Side-chain fit in a minibinder against a STAS domain

The starting design was a helical minibinder of 71 residues that laid its first and third helices against a mostly helical surface of its target, a STAS domain-containing protein from Thiomicrorhabdus. All structures and binding effects described here were computed; none was measured.

Target sequence: MADIITLPETLTIHTIGQTFSELQERFESAGDAILIDGTSVETLDTSGLQALIVLINAAQENDKQVSWQQTNELIASSAKKLGLNDALLLA

Starting binder sequence: SEEDEEEEEKLNRLVLIFKATLEEIVKTVYVKRGDIDKYKRLKDELKEIKDYKDIKKLEKVQREADKLMED

The predicted pose of the binder on its target:
């Protein structure tokens, strides 16, 4: 059974300290399968994408499978424009 | 306070990690576009970042990457 981790509405440099800590705890507490739910993200900058990459890499290094339950247009277009599709596990 | 110090340590760690991943972003995008001079300039700016107190310097380079997201 996969654990669903829902991203907050805002993933920017101004909120990342608190947001990253909360997400990190959820990723660490999850079982061996993680599904990321990105549907609620309304505000995103480069730091938000960088934080996701860090979280994904850490989970994979701990032998967890990570995939997306759902993204949104903001996440998908931003990842494509920065060349981060592979790092963010997006097609 | 203890919460403020813990948050600062998390920010310091994040800033250093973001410095590294941002250099990779800038390298990937600007080298691919053939703008080696801009890559080198931004890389030099990233070298100035040591902890969360340099967050405005980090934000400056992130805004260049954010412009790529608008395109």

On binder helix 1, Leu14 met target Phe20, Phe18 lay against target Ile16, Ser47, Gln50 and Ala51, and Ile25 touched target Gln50 and Leu84. Binder Thr21 and Gln62 both hydrogen-bonded to that glutamine. On binder helix 3, Ala65 and Asp66 engaged target Thr46, while Leu68 and Met69 joined Val29 of helix 1 around target Leu82. Each candidate carried a binder mutation and was compared with the reference, the best design up to that point.

Judged against the starting reference, Met69Ile conferred essentially no change in predicted binding. The branched isoleucine kept methionine's packing against target Asp45, Ser78 and Leu82 and its backbone hydrogen bond to target Lys81. Methionine was retained.

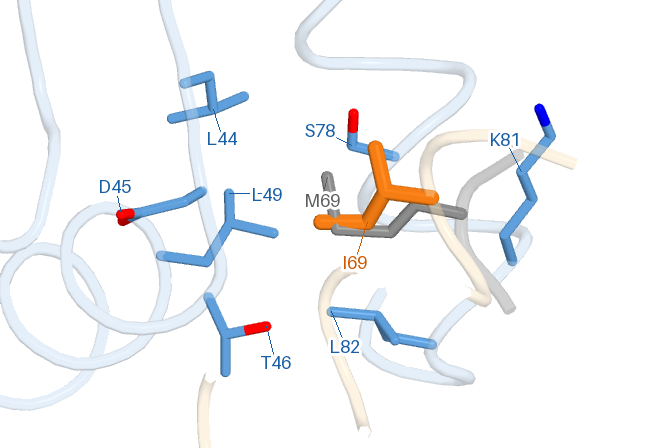
Met69Ile near target Asp45, Ser78, Lys81 and Leu82, with the old side chain gray, the new one orange and target residues blue. These views use one predicted model apiece and draw its polar contacts as dashes; the text counts only contacts that most of the models share.

The Met69Tyr candidate was predicted to associate less readily than the reference. It could not be placed reliably on the target, so its contacts were unknown. A rigid ring may suit this site less well than an aliphatic chain.

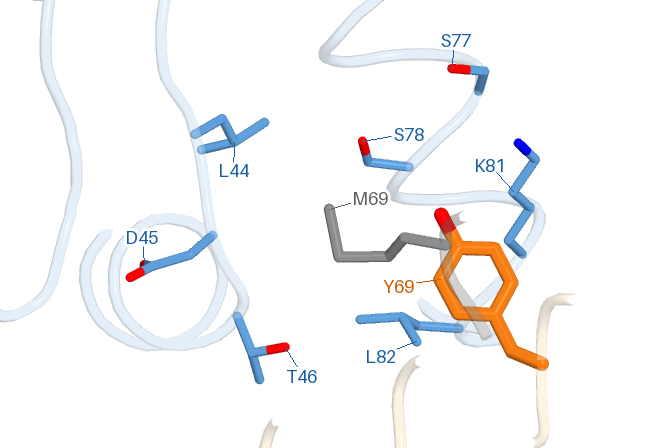
Met69Tyr laid onto the earlier design's pose, beside target Asp45, Ser78 and Leu82.

Asp71Ile reduced modelled target engagement. The original aspartate, in the binder's terminal loop, only grazed target Lys81, and the candidate had no dependable pose. Losing a weak charge attraction is one possible explanation.

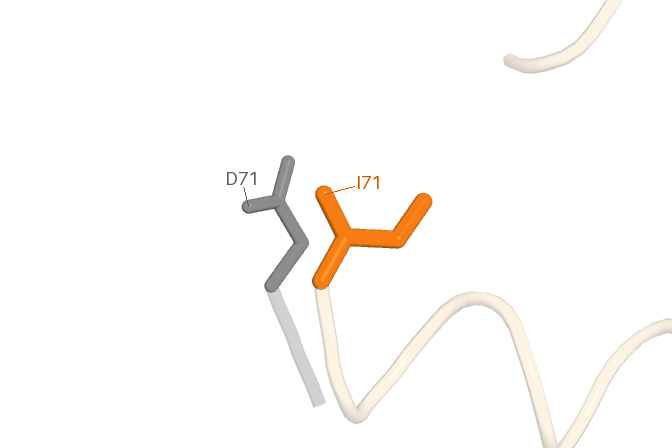
Asp71Ile, with no target residue close enough to be drawn.

With Ala65Val, the binder's predicted hold tightened greatly. Alanine had touched only target Thr46, whereas valine also reached target Leu82, and binder Leu22 gained contact with target Gln50. The two added methyl groups probably filled spare space between helix 3 and the target. This candidate became the reference.

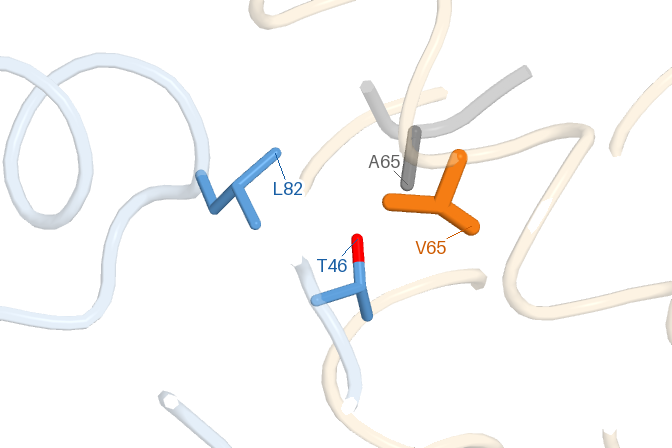
Ala65Val with target Thr46 and Leu82.

Phe18Thr yielded a binder expected to grip far less firmly. In the reference, the phenyl ring lay against target Phe20, Gln50, Ala51 and Val54. Small, polar threonine probably could not cover this largely hydrophobic patch, although no trustworthy pose emerged to confirm it.

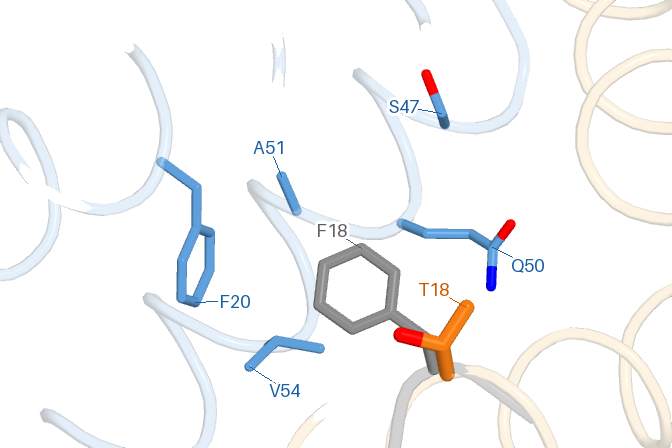
Phe18Thr laid onto the earlier design's pose, near target Phe20, Gln50, Ala51 and Val54.

Against the reference, Asp66Glu conferred greatly diminished predicted binding. Aspartate had hydrogen-bonded to the backbone and side chain of target Thr46, despite lying near the like charge of target Asp45. Glutamate, one methylene longer, kept those bonds and packed against Asp45, so the contacts did not readily explain the loss.

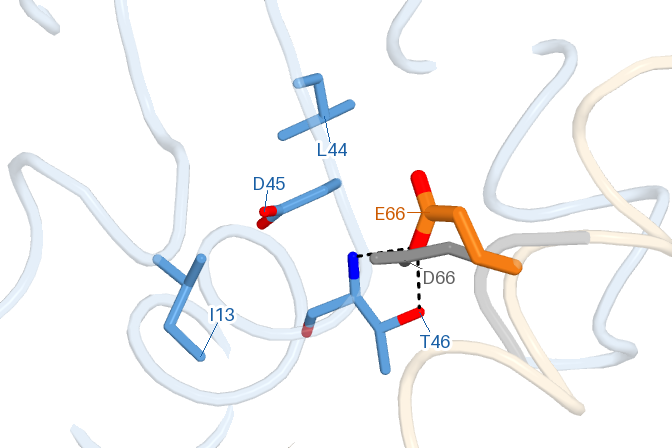
Asp66Glu beside target Ile13, Asp45 and Thr46.

The Phe18Met candidate was computed to associate far less readily. Methionine touched target Ser47 and Gln50 and kept the backbone hydrogen bond to the latter, but lost target Phe20, Ala51 and Val54. Hydrophobicity alone apparently could not replace the broad face of the ring.

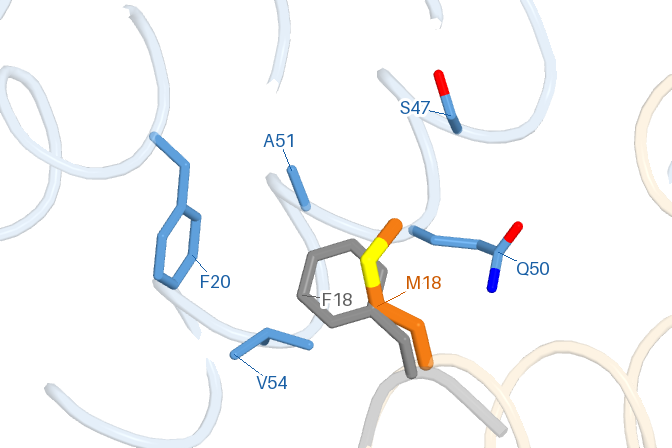
Phe18Met among target Phe20, Ser47, Gln50, Ala51 and Val54.

Phe18Trp sharply reduced predicted engagement. No reliable pose showed what replaced phenylalanine's contacts. Since tryptophan is also aromatic, the result suggested that the patch selected for size and shape as well as chemistry.

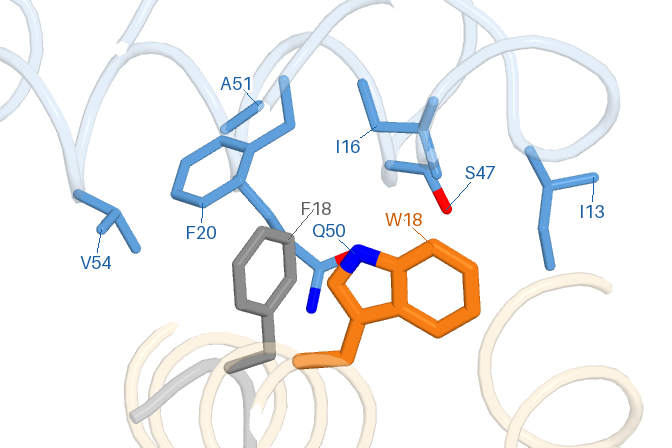
Phe18Trp near target Ile16, Phe20, Gln50 and Val54.

With Leu22Ile, the modelled hold loosened greatly. Both isomers touched target Gln50, but neighboring binder Thr21 exchanged its hydrogen bond to that residue for simple packing. Moving the branch closer to the backbone may have disturbed helix 1, although the contact changes were modest for so large an effect.

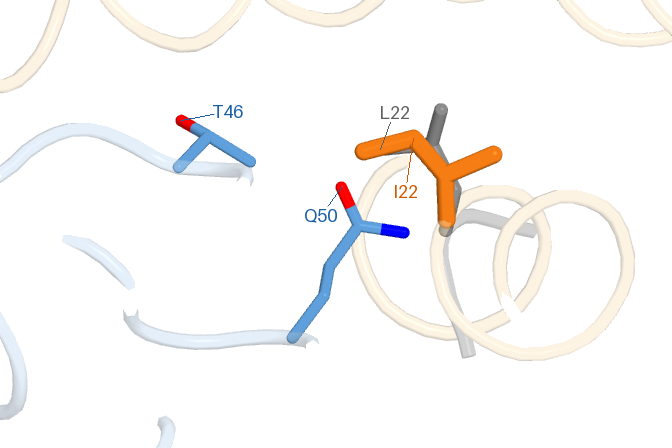
Leu22Ile with target Thr46 and Gln50.

Val65Asn yielded a binder predicted to grip much less firmly. Asparagine kept contact with target Thr46 but lost target Leu82, and binder Thr21 again lost its hydrogen bond. A polar amide was presumably a poor partner for the leucine that valine had reached.

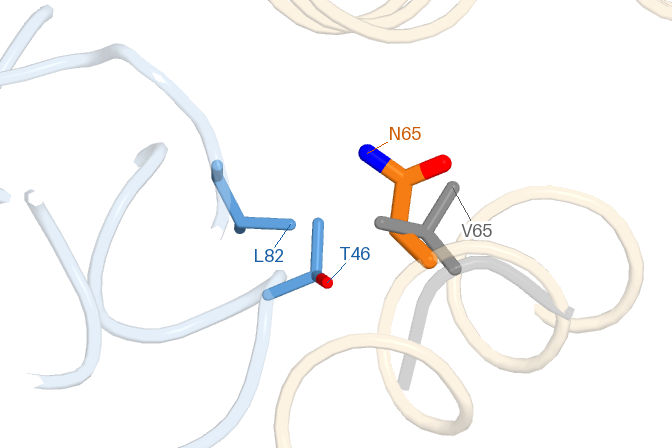
Val65Asn beside target Thr46 and Leu82.

Judged against the reference, Val65Phe conferred much weaker computed binding. The candidate had no well-defined placement. Taken with alanine and asparagine, it suggested that the space by target Thr46 and Leu82 suited a compact hydrophobic group, larger than a methyl but smaller than a ring.

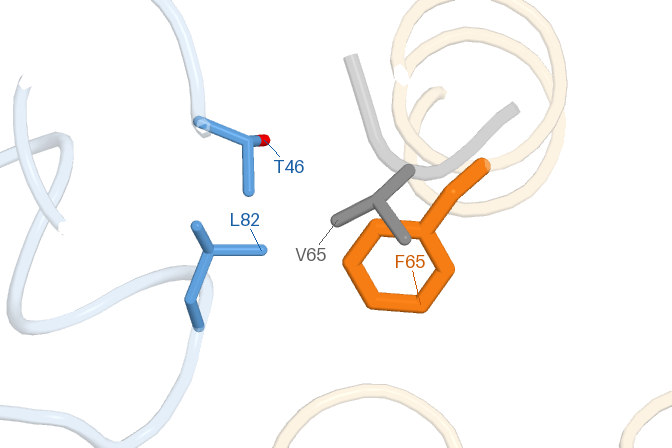
Val65Phe beside target Thr46 and Leu82.

The Thr21Ala candidate was predicted to associate more readily than the reference. Alanine gave up threonine's hydrogen bond to target Gln50 and packed against that residue instead. Farther along helix 1, binder Ile25 reached target Ile53, binder Thr28 met target Leu84, and binder Lys32 hydrogen-bonded to the backbone of target Gly83. The smaller, helix-favoring residue may have let the helix settle closer, outweighing the lost bond. The new reference carried Thr21Ala+Ala65Val.

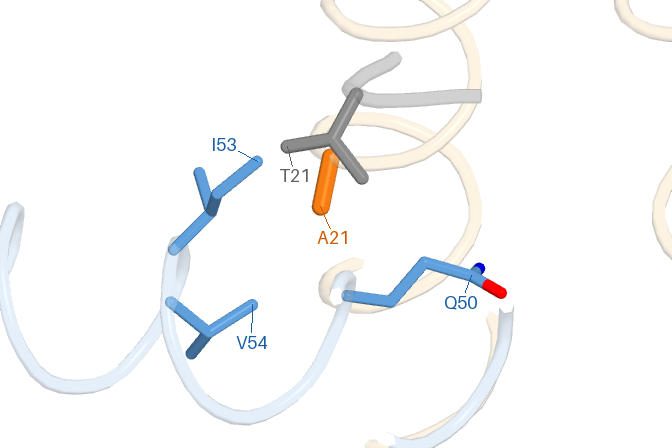
Thr21Ala with target Gln50, Ile53 and Val54.

Met69Tyr, tried on this new reference, greatly reduced modelled engagement. Tyrosine kept methionine's contacts with target Asp45, Leu49, Lys81 and Leu82, but traded target Thr46 for Ser78. That exchange hardly accounted for the size of the loss, though the ring had now been disfavored in two backgrounds.

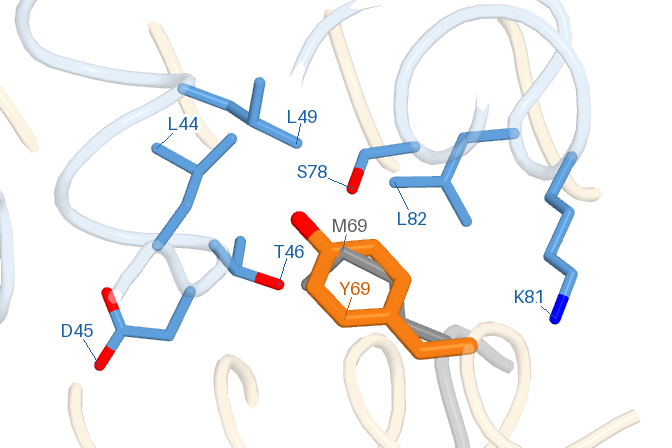
Met69Tyr among target Asp45, Thr46, Leu49, Ser78 and Leu82.

With Leu11Ala, the predicted hold was about the same. Neither residue at this helix 1 position made a persistent target contact, which probably explained the tolerance. Leucine was retained.

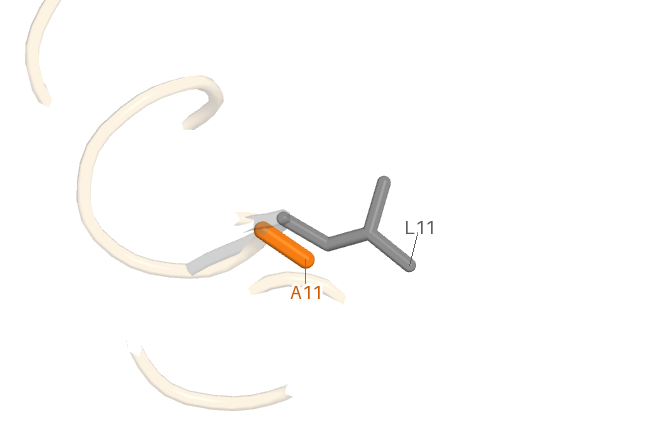
Leu11Ala, with no target residue near enough to appear.

Asp66Gln yielded a binder expected to grip about as firmly as the reference. Glutamine preserved the hydrogen bonds to target Thr46 and rested against target Asp45 without a like charge, while binder Gln62 gained a hydrogen bond to target Ser47. Its similarity in length to glutamate suggested that a longer chain was acceptable if neutral, although the two were tried on different references. Aspartate stayed.

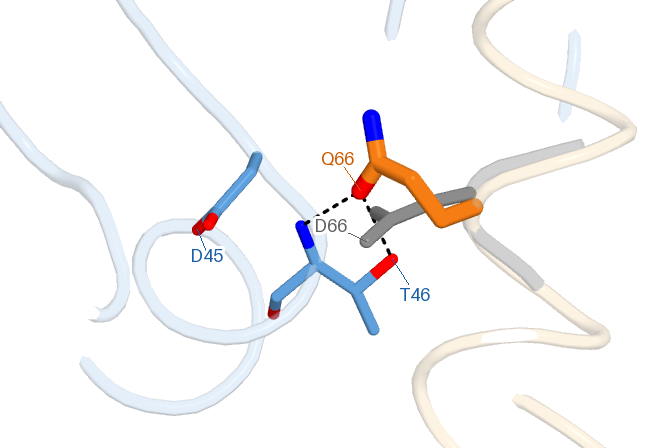
Asp66Gln with target Asp45 and Thr46.

Repeated on the current reference, Phe18Trp conferred greatly diminished predicted binding. Tryptophan matched phenylalanine's contacts with target Ile16, Phe20, Gln50 and Ala51, while binder Met69 lost touch with target Thr46. The larger ring may have shifted the binder, but the local contacts revealed no cause.

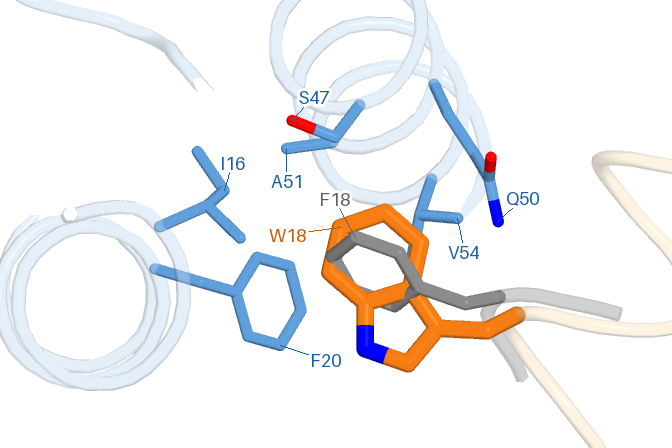
Phe18Trp among target Ile16, Phe20, Gln50 and Ala51.

The Val29Ala candidate was computed to associate more readily than the reference. Alanine kept valine's packing on target Leu82 and added a backbone-to-backbone hydrogen bond with it, while binder Ala21 reached target Ile53. As at position 21, trimming a branched side chain probably allowed helix 1 a closer approach. The mutation was kept.

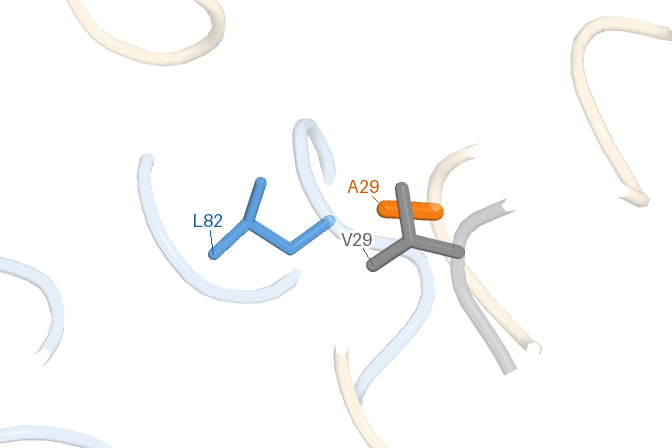
Val29Ala beside target Leu82.

The best design overall was Thr21Ala+Val29Ala+Ala65Val, which had a confidently modelled interface and was predicted to bind far better than the starting design.

Final binder sequence: SEEDEEEEEKLNRLVLIFKAALEEIVKTAYVKRGDIDKYKRLKDELKEIKDYKDIKKLEKVQREVDKLMED

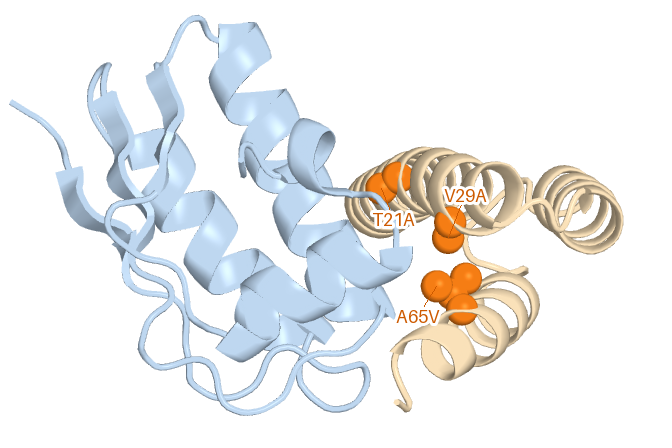
The whole final complex, with the target pale blue, the binder pale orange and side chains that differ from the start as orange spheres.

For this target, the predictions favored two binder helices fitted closely around target Thr46, Gln50 and Leu82. On helix 1, they favored phenylalanine at position 18 to cover target Phe20, Ala51 and Val54, leucine at 22 against target Gln50, and small alanines at 21 and 29. On helix 3, they favored valine at 65 to bridge target Thr46 and Leu82, aspartate or glutamine at 66 to hydrogen-bond with that threonine, and an aliphatic chain such as methionine or isoleucine at 69. Binder Leu14, Ile17, Ile25 and Leu68 added hydrophobic packing, and binder Thr28, Arg33 and Gln62 added hydrogen bonds, though none of these was varied.

The predictions argued against threonine, methionine or tryptophan at binder position 18, isoleucine at 22 or 71, asparagine or phenylalanine at 65, glutamate at 66 and tyrosine at 69. They favored a little more bulk where a gap seemed to remain, and less where a side chain appeared to hold the helix away from the target.